# A nanobody against 3-methyl-2-oxobutanoate hydroxymethyltransferase

The target was a Flavobacterium protein annotated as 3-methyl-2-oxobutanoate hydroxymethyltransferase. Its site combined a hydrophobic patch beside a helix with lysine-rich strands and their connecting loop.

Target sequence: MKKSLFLLVSLFAISSSFSQENEVRKCIDDFFIAFHLKDTTQLKKMCHEEIIMCTVSTKNKGTKLKNDGFDVFLKSIASIPSNVIFLEKLLDYRIEIDGDLAHVWTPYEFFVNEKLSHQGVNSFTLIKEYDNLWKIVYIIDTRKMKSL

Starting nanobody: QVQLVESGGGSVQAGGSLRLSCAASGKLSNNYAVGWFRQAPGKEREGVAALVVDLQNTYYADSVKGRFTVSLDNAKNTVYLQMNSLKPEDTALYYCAADRGDDDDLLDPADYEYWGQGTQVTVSA

The predicted pose of the binder on its target:
């Protein structure tokens, strides 16, 4: 009796955690689908209106935080010519969830017209809102250029 | 090593147009950015427009949006700045710069490694 009830509660907890991880992963995957399609309407919809986007810059006299601006990012994406094909390939997903807060760490390689452009890591912060949808509230990335 | 040579500067009346050219010699790889900067007398150098070489996405200062267009000719390894509806406040020495990387702050002159010598643009009232 007690062992059976404990097992059922444990299975629900495990299933709920696994389901949330899949939802967060899907949110990240859908973000990059929209990104690759240059779908700025969908990108904006997937992000919280107060989203912060930053880049860690190490080029000039040490480490600097660059605040990129989400609207600037969207305009930049919209300016890419239709004949330019790009792909951000995620190499891994490291997901941590605490209730309605999630963090995702994605090492990546970025390709333009099938040629490696740069690589780095994305750090995403997401919240789950009252509509049960995950929204991206913070993105910060690193970029490492191919040295040749 | 990248060497940059600007051309196309000159004098024009307000409302006129000019096209600046930035010819690159040396290797300009896919992940380079090319930016246009300007410096008026007594002012700091400021970003005007930039283009990422591989993505060809573009960035503009608010003061020039809708009037200036940056573009790339891959065959000539040349970046252009088309300047329309010119105003006296656009008067400045214009520089072309290049940098390895596509950092999102492409209008910050501190992020650029290679610089041209500049070409003068003068807009009379």
């Amino acid at each position: 009796m007690k062992k059976s009830l404990f097992l059922l509660v444990s299975l629900f907890a495990i299933s709920s955690s696994f389901s949330q991880e899949n939802e967060v992963r899907k949110c990240i995957d859908d973000f990059f689908i929209a990104f690759h399609l240059k779908d700025t309407t969908q990108l904006k919809k997937m992000c919280h209106e107060e989203i912060i986007m930053c880049t860690v810059s190490t080029k000039n006299k040490g480490t600097k935080l660059k605040n990129d601006g989400f609207d600037v990012f969207l305009k930049s994406i919209a300016s890419i010519p239709s004949n330019v094909i790009f792909l951000e390939k995620l190499l891994d997903y490291r997901i941590e969830i605490d209730g309605d807060l999630a963090h995702v760490w994605t090492p990546y390689e970025f390709f333009v017209n099938e040629k490696l452009s740069h690589q780095g890591v994305n750090s995403f912060t997401l919240i789950k809102e009252y509509d049960n949808l995950w929204k991206i509230v913070y993105i910060i990335d690193t970029r490492k250029m191919k040295s040749l | 090593q990248v060497q940059l040579v600007e051309s196309g500067g000159g004098s024009v009346q307000a409302g006129g147009s000019l096209r600046l050219s930035c010819a690159a010699s040396g290797k300009l790889s896919n992940n380079y950015a090319v930016g246009w900067f300007r410096q008026a007398p007594g002012k700091e150098r400021e970003g005007v427009a930039a283009l990422v070489v591989d993505l060809q996405n573009t960035y503009y200062a608010d003061s020039v949006k809708g009037r200036f267009t940056v573009s790339l000719d891959n065959a000539k390894n040349t970046v252009y700045l088309q300047m329309n509806s010119l105003k006296p406040e656009d008067t400045a020495l214009y520089y072309c710069a290049a940098d390895r990387g596509d950092d999102d702050d492409l209008l910050d002159p501190a992020d650029y490694e290679y610089w041209g010598q500049g070409t003068q643009v003068t807009v009379s009232a």

All structures and outcomes here came from computer prediction, and none from experiment. Residues are numbered sequentially along each chain, without an antibody scheme.

Initially, the binder's CDR2 placed Leu55 against target Ile80, Phe86, Phe110 and Val112. CDR1 reached target Ser117, while CDR3 aspartates formed salt bridges with target Lys59, Lys66 and Arg143. Each step mutated the best design so far, called the template.

## CDR3 beside target Lys59

With Arg100 to Tyr and Asp103 to Gly, predicted binding improved. Arg100 had only grazed the target, whereas Tyr100 packed against target Met145 and made a backbone hydrogen bond to Lys59. Binder positions 99 and 103 lost their salt bridges to that lysine, but Asp102 gained a hydrogen bond to target Ser57, perhaps because the loop could settle differently. Both mutations entered the template.

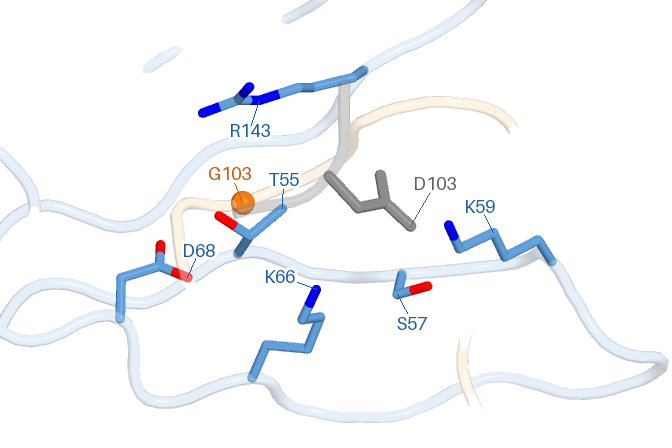
Asp103 to Gly, with the old side chain gray, the new residue orange and target residues, including Lys59, Lys66 and Arg143, blue. Only one of the repeated predictions is pictured each time, with dashes for its possible hydrogen bonds; a bond that most other predictions lack is treated as absent in the text.

## CDR1 and CDR2 at the hydrophobic patch

As a result of Asn31 to Phe and Asp54 to Phe, computed affinity decreased sharply. Both original residues had hydrogen-bonded to target Ser117. Phe54 lay against target Phe110, Val112 and His118, while Phe31 found no stable partner. The added packing apparently could not replace the polar contacts.

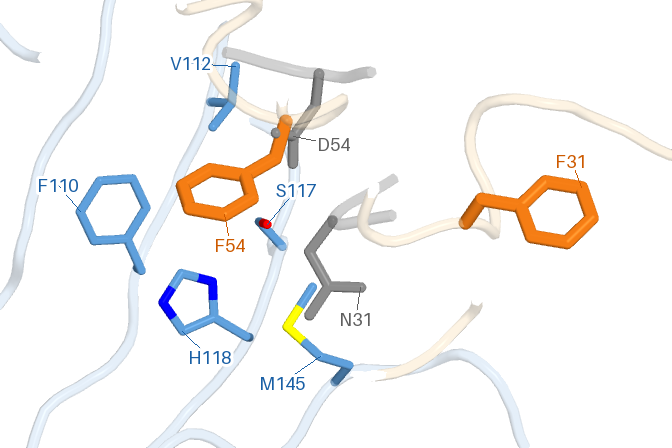
Asp54 to Phe and Asn31 to Phe near target Phe110, Val112, Ser117 and His118.

After Asn31 to Gly, Leu55 to Gln and Tyr59 to Leu, modelled affinity was far lower. The binder could not be placed reliably, so its new contacts were unknown. Plausibly, it missed the Asn31 hydrogen bond, and polar glutamine suited the hydrophobic patch poorly.

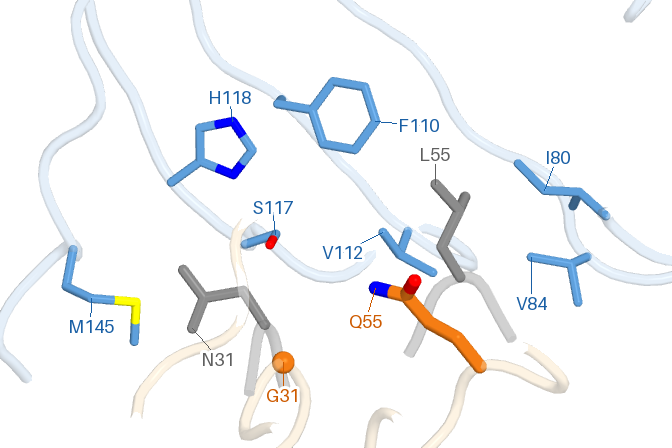
Leu55 to Gln and Asn31 to Gly near target Ile80, Phe110 and Ser117.

## CDR3 along the lysine-rich strands

The binder carrying Thr58 to Ile, Gly103 to Tyr and Asp105 to Ser was predicted to fall far short of the template. Binder positions 58 and 105 lost backbone hydrogen bonds to target Ser79 and Lys66, respectively. Tyr103, despite its bulk, only brushed target His118 and Arg143.

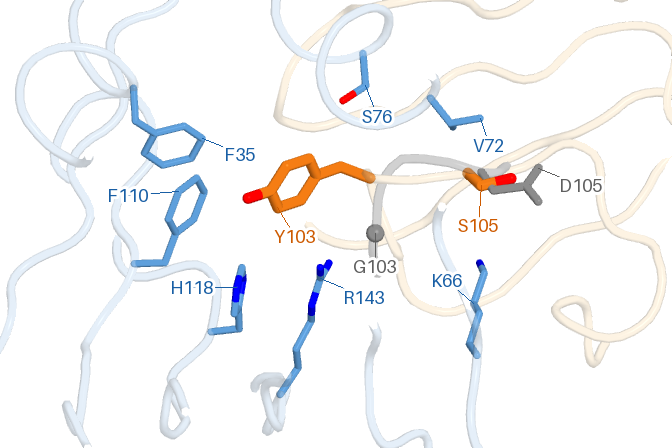
Gly103 to Tyr and Asp105 to Ser near target Lys66, His118 and Arg143, with the old binder overlaid on the new pose.

With Tyr100 to Lys and Asp111 to Tyr, predicted binding suffered badly. Lys100 still touched target Met145 but lost the backbone bond to Lys59, and Tyr111 gave up the aspartate's salt bridges to target Lys64 and Lys66. A less negative loop probably matched this positive surface poorly.

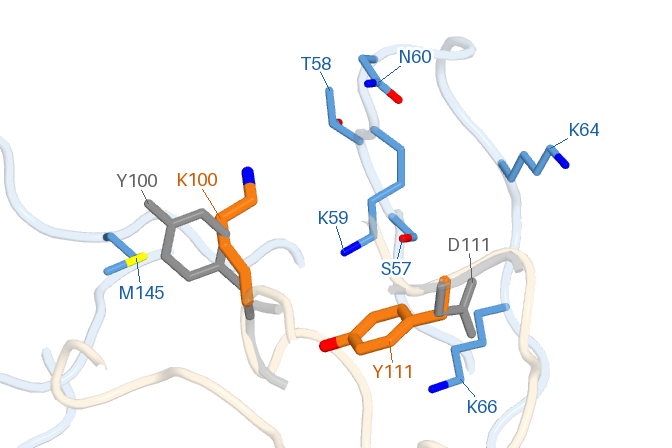
Asp111 to Tyr and Tyr100 to Lys near target Lys59, Lys64, Lys66 and Met145.

Following Ala110 to Gly, Asp111 to Tyr and Tyr112 to Asp, computed affinity decreased steeply. The binder shifted, and its positions 110 and 111 lost their hold on target Lys59, Asn60, Lys64 and Lys66. Asp112 formed its own salt bridge to target Lys64, which apparently did not compensate.

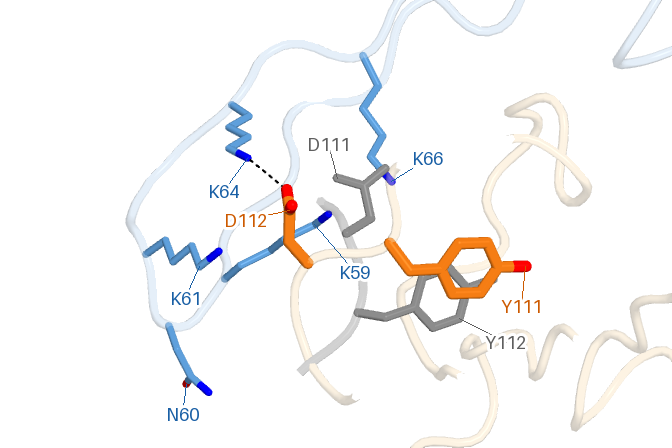
Asp111 to Tyr and Tyr112 to Asp near target Lys61, Lys64 and Lys66.

## Binder Leu55 and central CDR3

After Leu55 to Met, Asp99 to Ser and Asp102 to Pro, expected affinity was much lower. Leu55 had occupied the hydrophobic patch, Asp99 had touched target Lys59, and Asp102 had hydrogen-bonded to target Ser57 and Lys66. Proline may have distorted the loop, but no dependable pose emerged to show it.

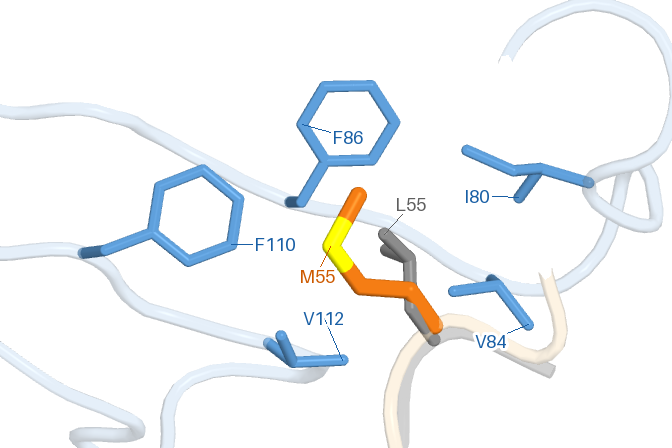
Leu55 to Met near target Ile80, Phe86 and Phe110.

The variant with Tyr100 to Ile and Gly103 to Ala greatly underperformed the template in predicted binding. The pose moved, Ile100 lacked the tyrosine's contacts with target Lys59 and Met145, and Ala103 hardly reached the target. Either branching at 100 or an added methyl at 103 could have disturbed the loop.

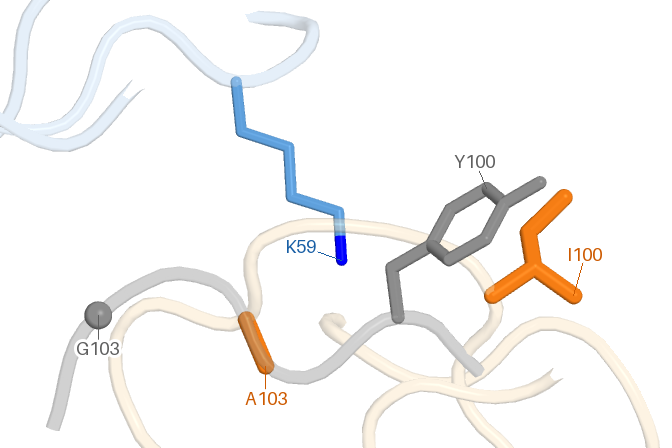
Tyr100 to Ile and Gly103 to Ala near target Lys59, with the old binder overlaid on the new pose.

With Leu55 to Phe and Gly103 to Asp, modelled binding suffered heavily. The pose was too uncertain to yield contacts. Phenylalanine may have been too bulky for leucine's place against target Ile80, Phe86 and Phe110, though restoring Asp103 could also have contributed.

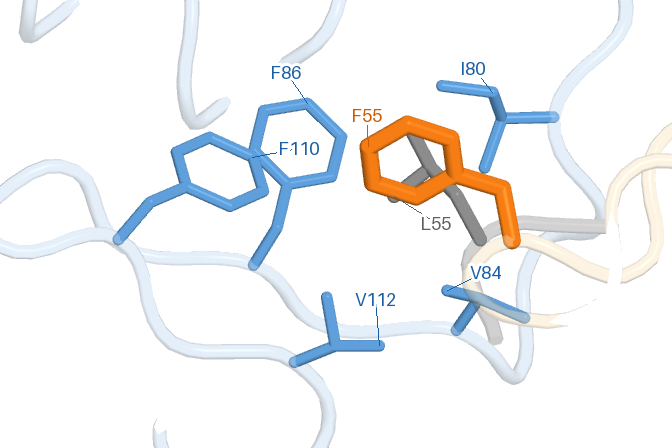
Leu55 to Phe near target Ile80, Phe86 and Phe110.

As a result of Tyr100 to Val and Asp104 to Leu, predicted affinity decreased. Val100 made no lasting contact. Leu104 packed against target Thr55, Ser57, Lys64 and Lys66, leaving Asp68 and Phe73. This removed a like-charge pairing with target Asp68, but also a backbone hydrogen bond to it.

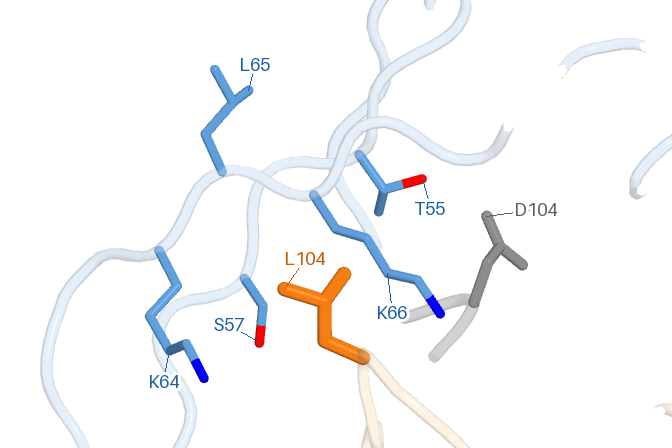
Asp104 to Leu near target Thr55, Ser57, Lys64 and Lys66, with the old binder overlaid on the new pose.

After Gly101 to Ser and Asp102 to Thr, computed affinity was higher. Ser101 made a backbone hydrogen bond to target Arg143, which glycine had only skimmed. Thr102 kept the contacts with target Ser57 and Lys59, though not the backbone bond to Lys66. The pair may have steadied the loop, and both were carried forward.

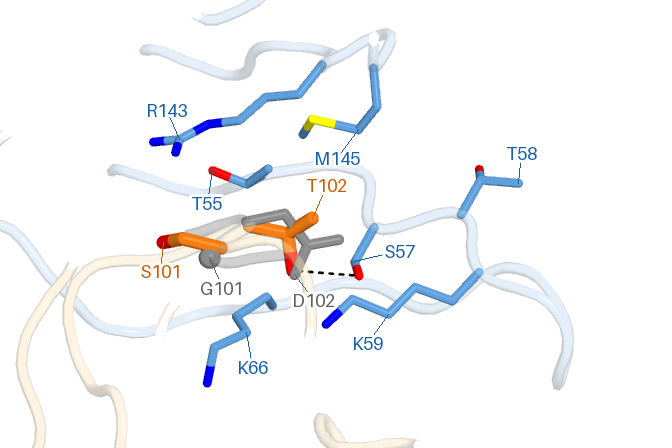
Asp102 to Thr and Gly101 to Ser near target Ser57, Lys59 and Arg143.

## Around target Ser57 and Ser117

The binder bearing Asp54 to Ile, Leu55 to Ile and Thr102 to Asp trailed the template by a wide margin in predicted binding. Ile54 could not keep the hydrogen bond to target Ser117, and Ile55 touched target Ile80 and Val112 but no longer Phe86 or Phe110. These losses seemingly outweighed Asp102's new bonds to the target backbone at Thr58 and Lys59.

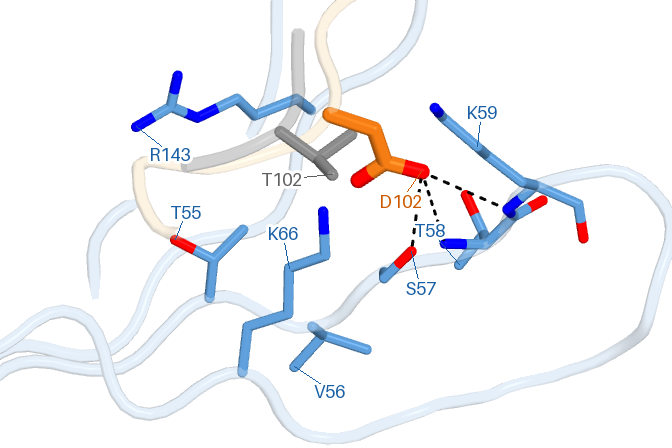
Thr102 to Asp near target Ser57, Thr58, Lys59 and Lys66.

With Asn31 to Leu and Thr102 to Asp, modelled binding suffered severely. Leu31 lost the hydrogen bond to the backbone of target Ser117, and in a shifted pose Asp102 held target Ser57 but not Lys59. Earlier templates had accommodated Asp102, making Leu31 the likelier cause, although this step did not isolate it.

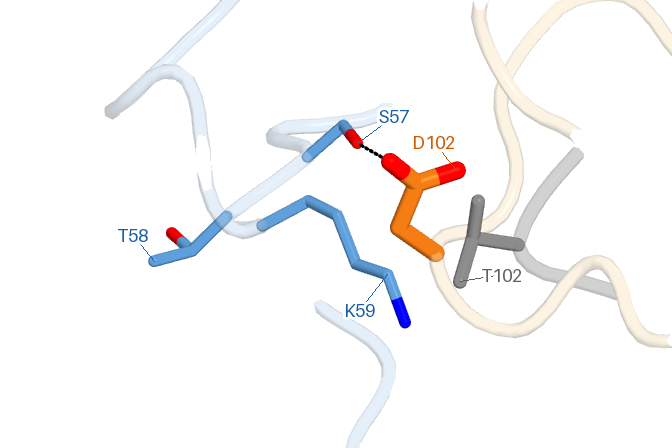
Thr102 to Asp near target Ser57, Thr58 and Lys59, with the old binder overlaid on the new pose.

## The target helix and lysine-rich loop

Following Ser29 to Tyr, Tyr59 to Ser and Ala110 to Ser, predicted affinity increased. Ser110 kept the backbone bond to target Lys61 and added a hydrogen bond to Lys64, a possible source of the gain. Binder position 29 had no stable contact before or after, and Ser59 gave up packing against target Val72. All three mutations joined the template.

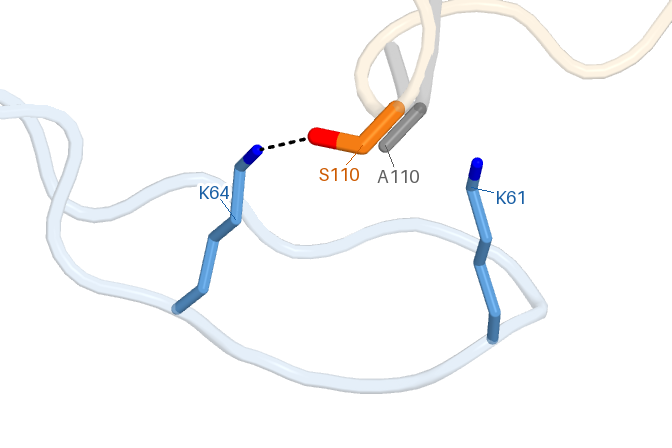
Ala110 to Ser near target Lys61 and Lys64.

After Asn57 to Thr and Thr102 to Asn, expected affinity was lower. Binder Thr57 traded a hydrogen bond to target Ser76 for packing against Ile80, with which binder Leu55 lost contact. Asn102 reproduced the threonine's contacts, hinting that the cost lay in CDR2.

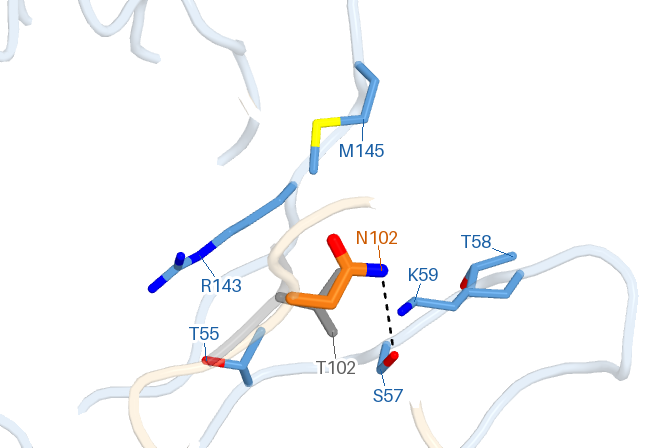
Thr102 to Asn near target Ser57, Lys59 and Arg143.

The variant carrying Asp54 to Phe, Gln56 to Gly and Asn57 to Arg underperformed the template in computed binding. Phe54 lost the bond to target Ser117, and Gly56 lost the packing against target Pro81 and Val84. Arg57 still bonded to target Ser76 but approached target Arg143, which probably repelled it.

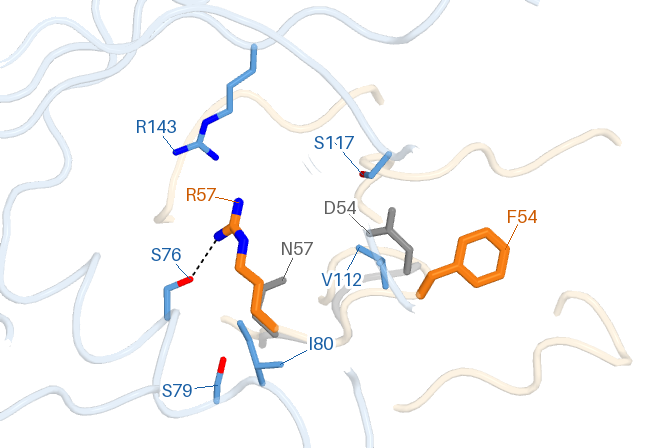
Asn57 to Arg and Asp54 to Phe near target Ser76, Val112, Ser117 and Arg143.

## The whole interface

The best design combined Ser29 to Tyr, Tyr59 to Ser, Arg100 to Tyr, Gly101 to Ser, Asp102 to Thr, Asp103 to Gly and Ala110 to Ser. It was predicted to bind far better than the starting nanobody, with a confidently modelled interface.

Final nanobody: QVQLVESGGGSVQAGGSLRLSCAASGKLYNNYAVGWFRQAPGKEREGVAALVVDLQNTSYADSVKGRFTVSLDNAKNTVYLQMNSLKPEDTALYYCAADYSTGDDLLDPSDYEYWGQGTQVTVSA

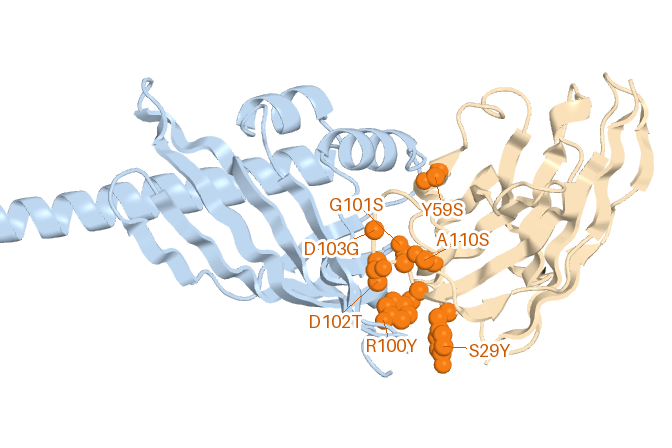
The final complex, with the target pale blue, the binder pale orange and side chains that differ from the start as orange spheres.

Because mutations always came in groups, preferences at single positions remained inferences. In CDR1 and CDR2, the predictions favored Leu55 on the hydrophobic patch, framed by small polar side chains: Asn31 and Asp54 bonding to target Ser117, and Asn57 to target Ser76. In CDR3, they favored aromatic Tyr100 beside target Lys59, small hydroxyl-bearing residues at 101 and 102, and glycine at 103. Acidic Asp99, Asp108 and Asp111, along with polar Ser110, complemented the target's lysines.

The predictions disfavored designs with hydrophobic residues at binder positions 31 or 54, replacements for Leu55 or Tyr100, a side chain at 103, or tyrosine in place of the acid at 111. New packing generally failed to make up for lost hydrogen bonds and salt bridges.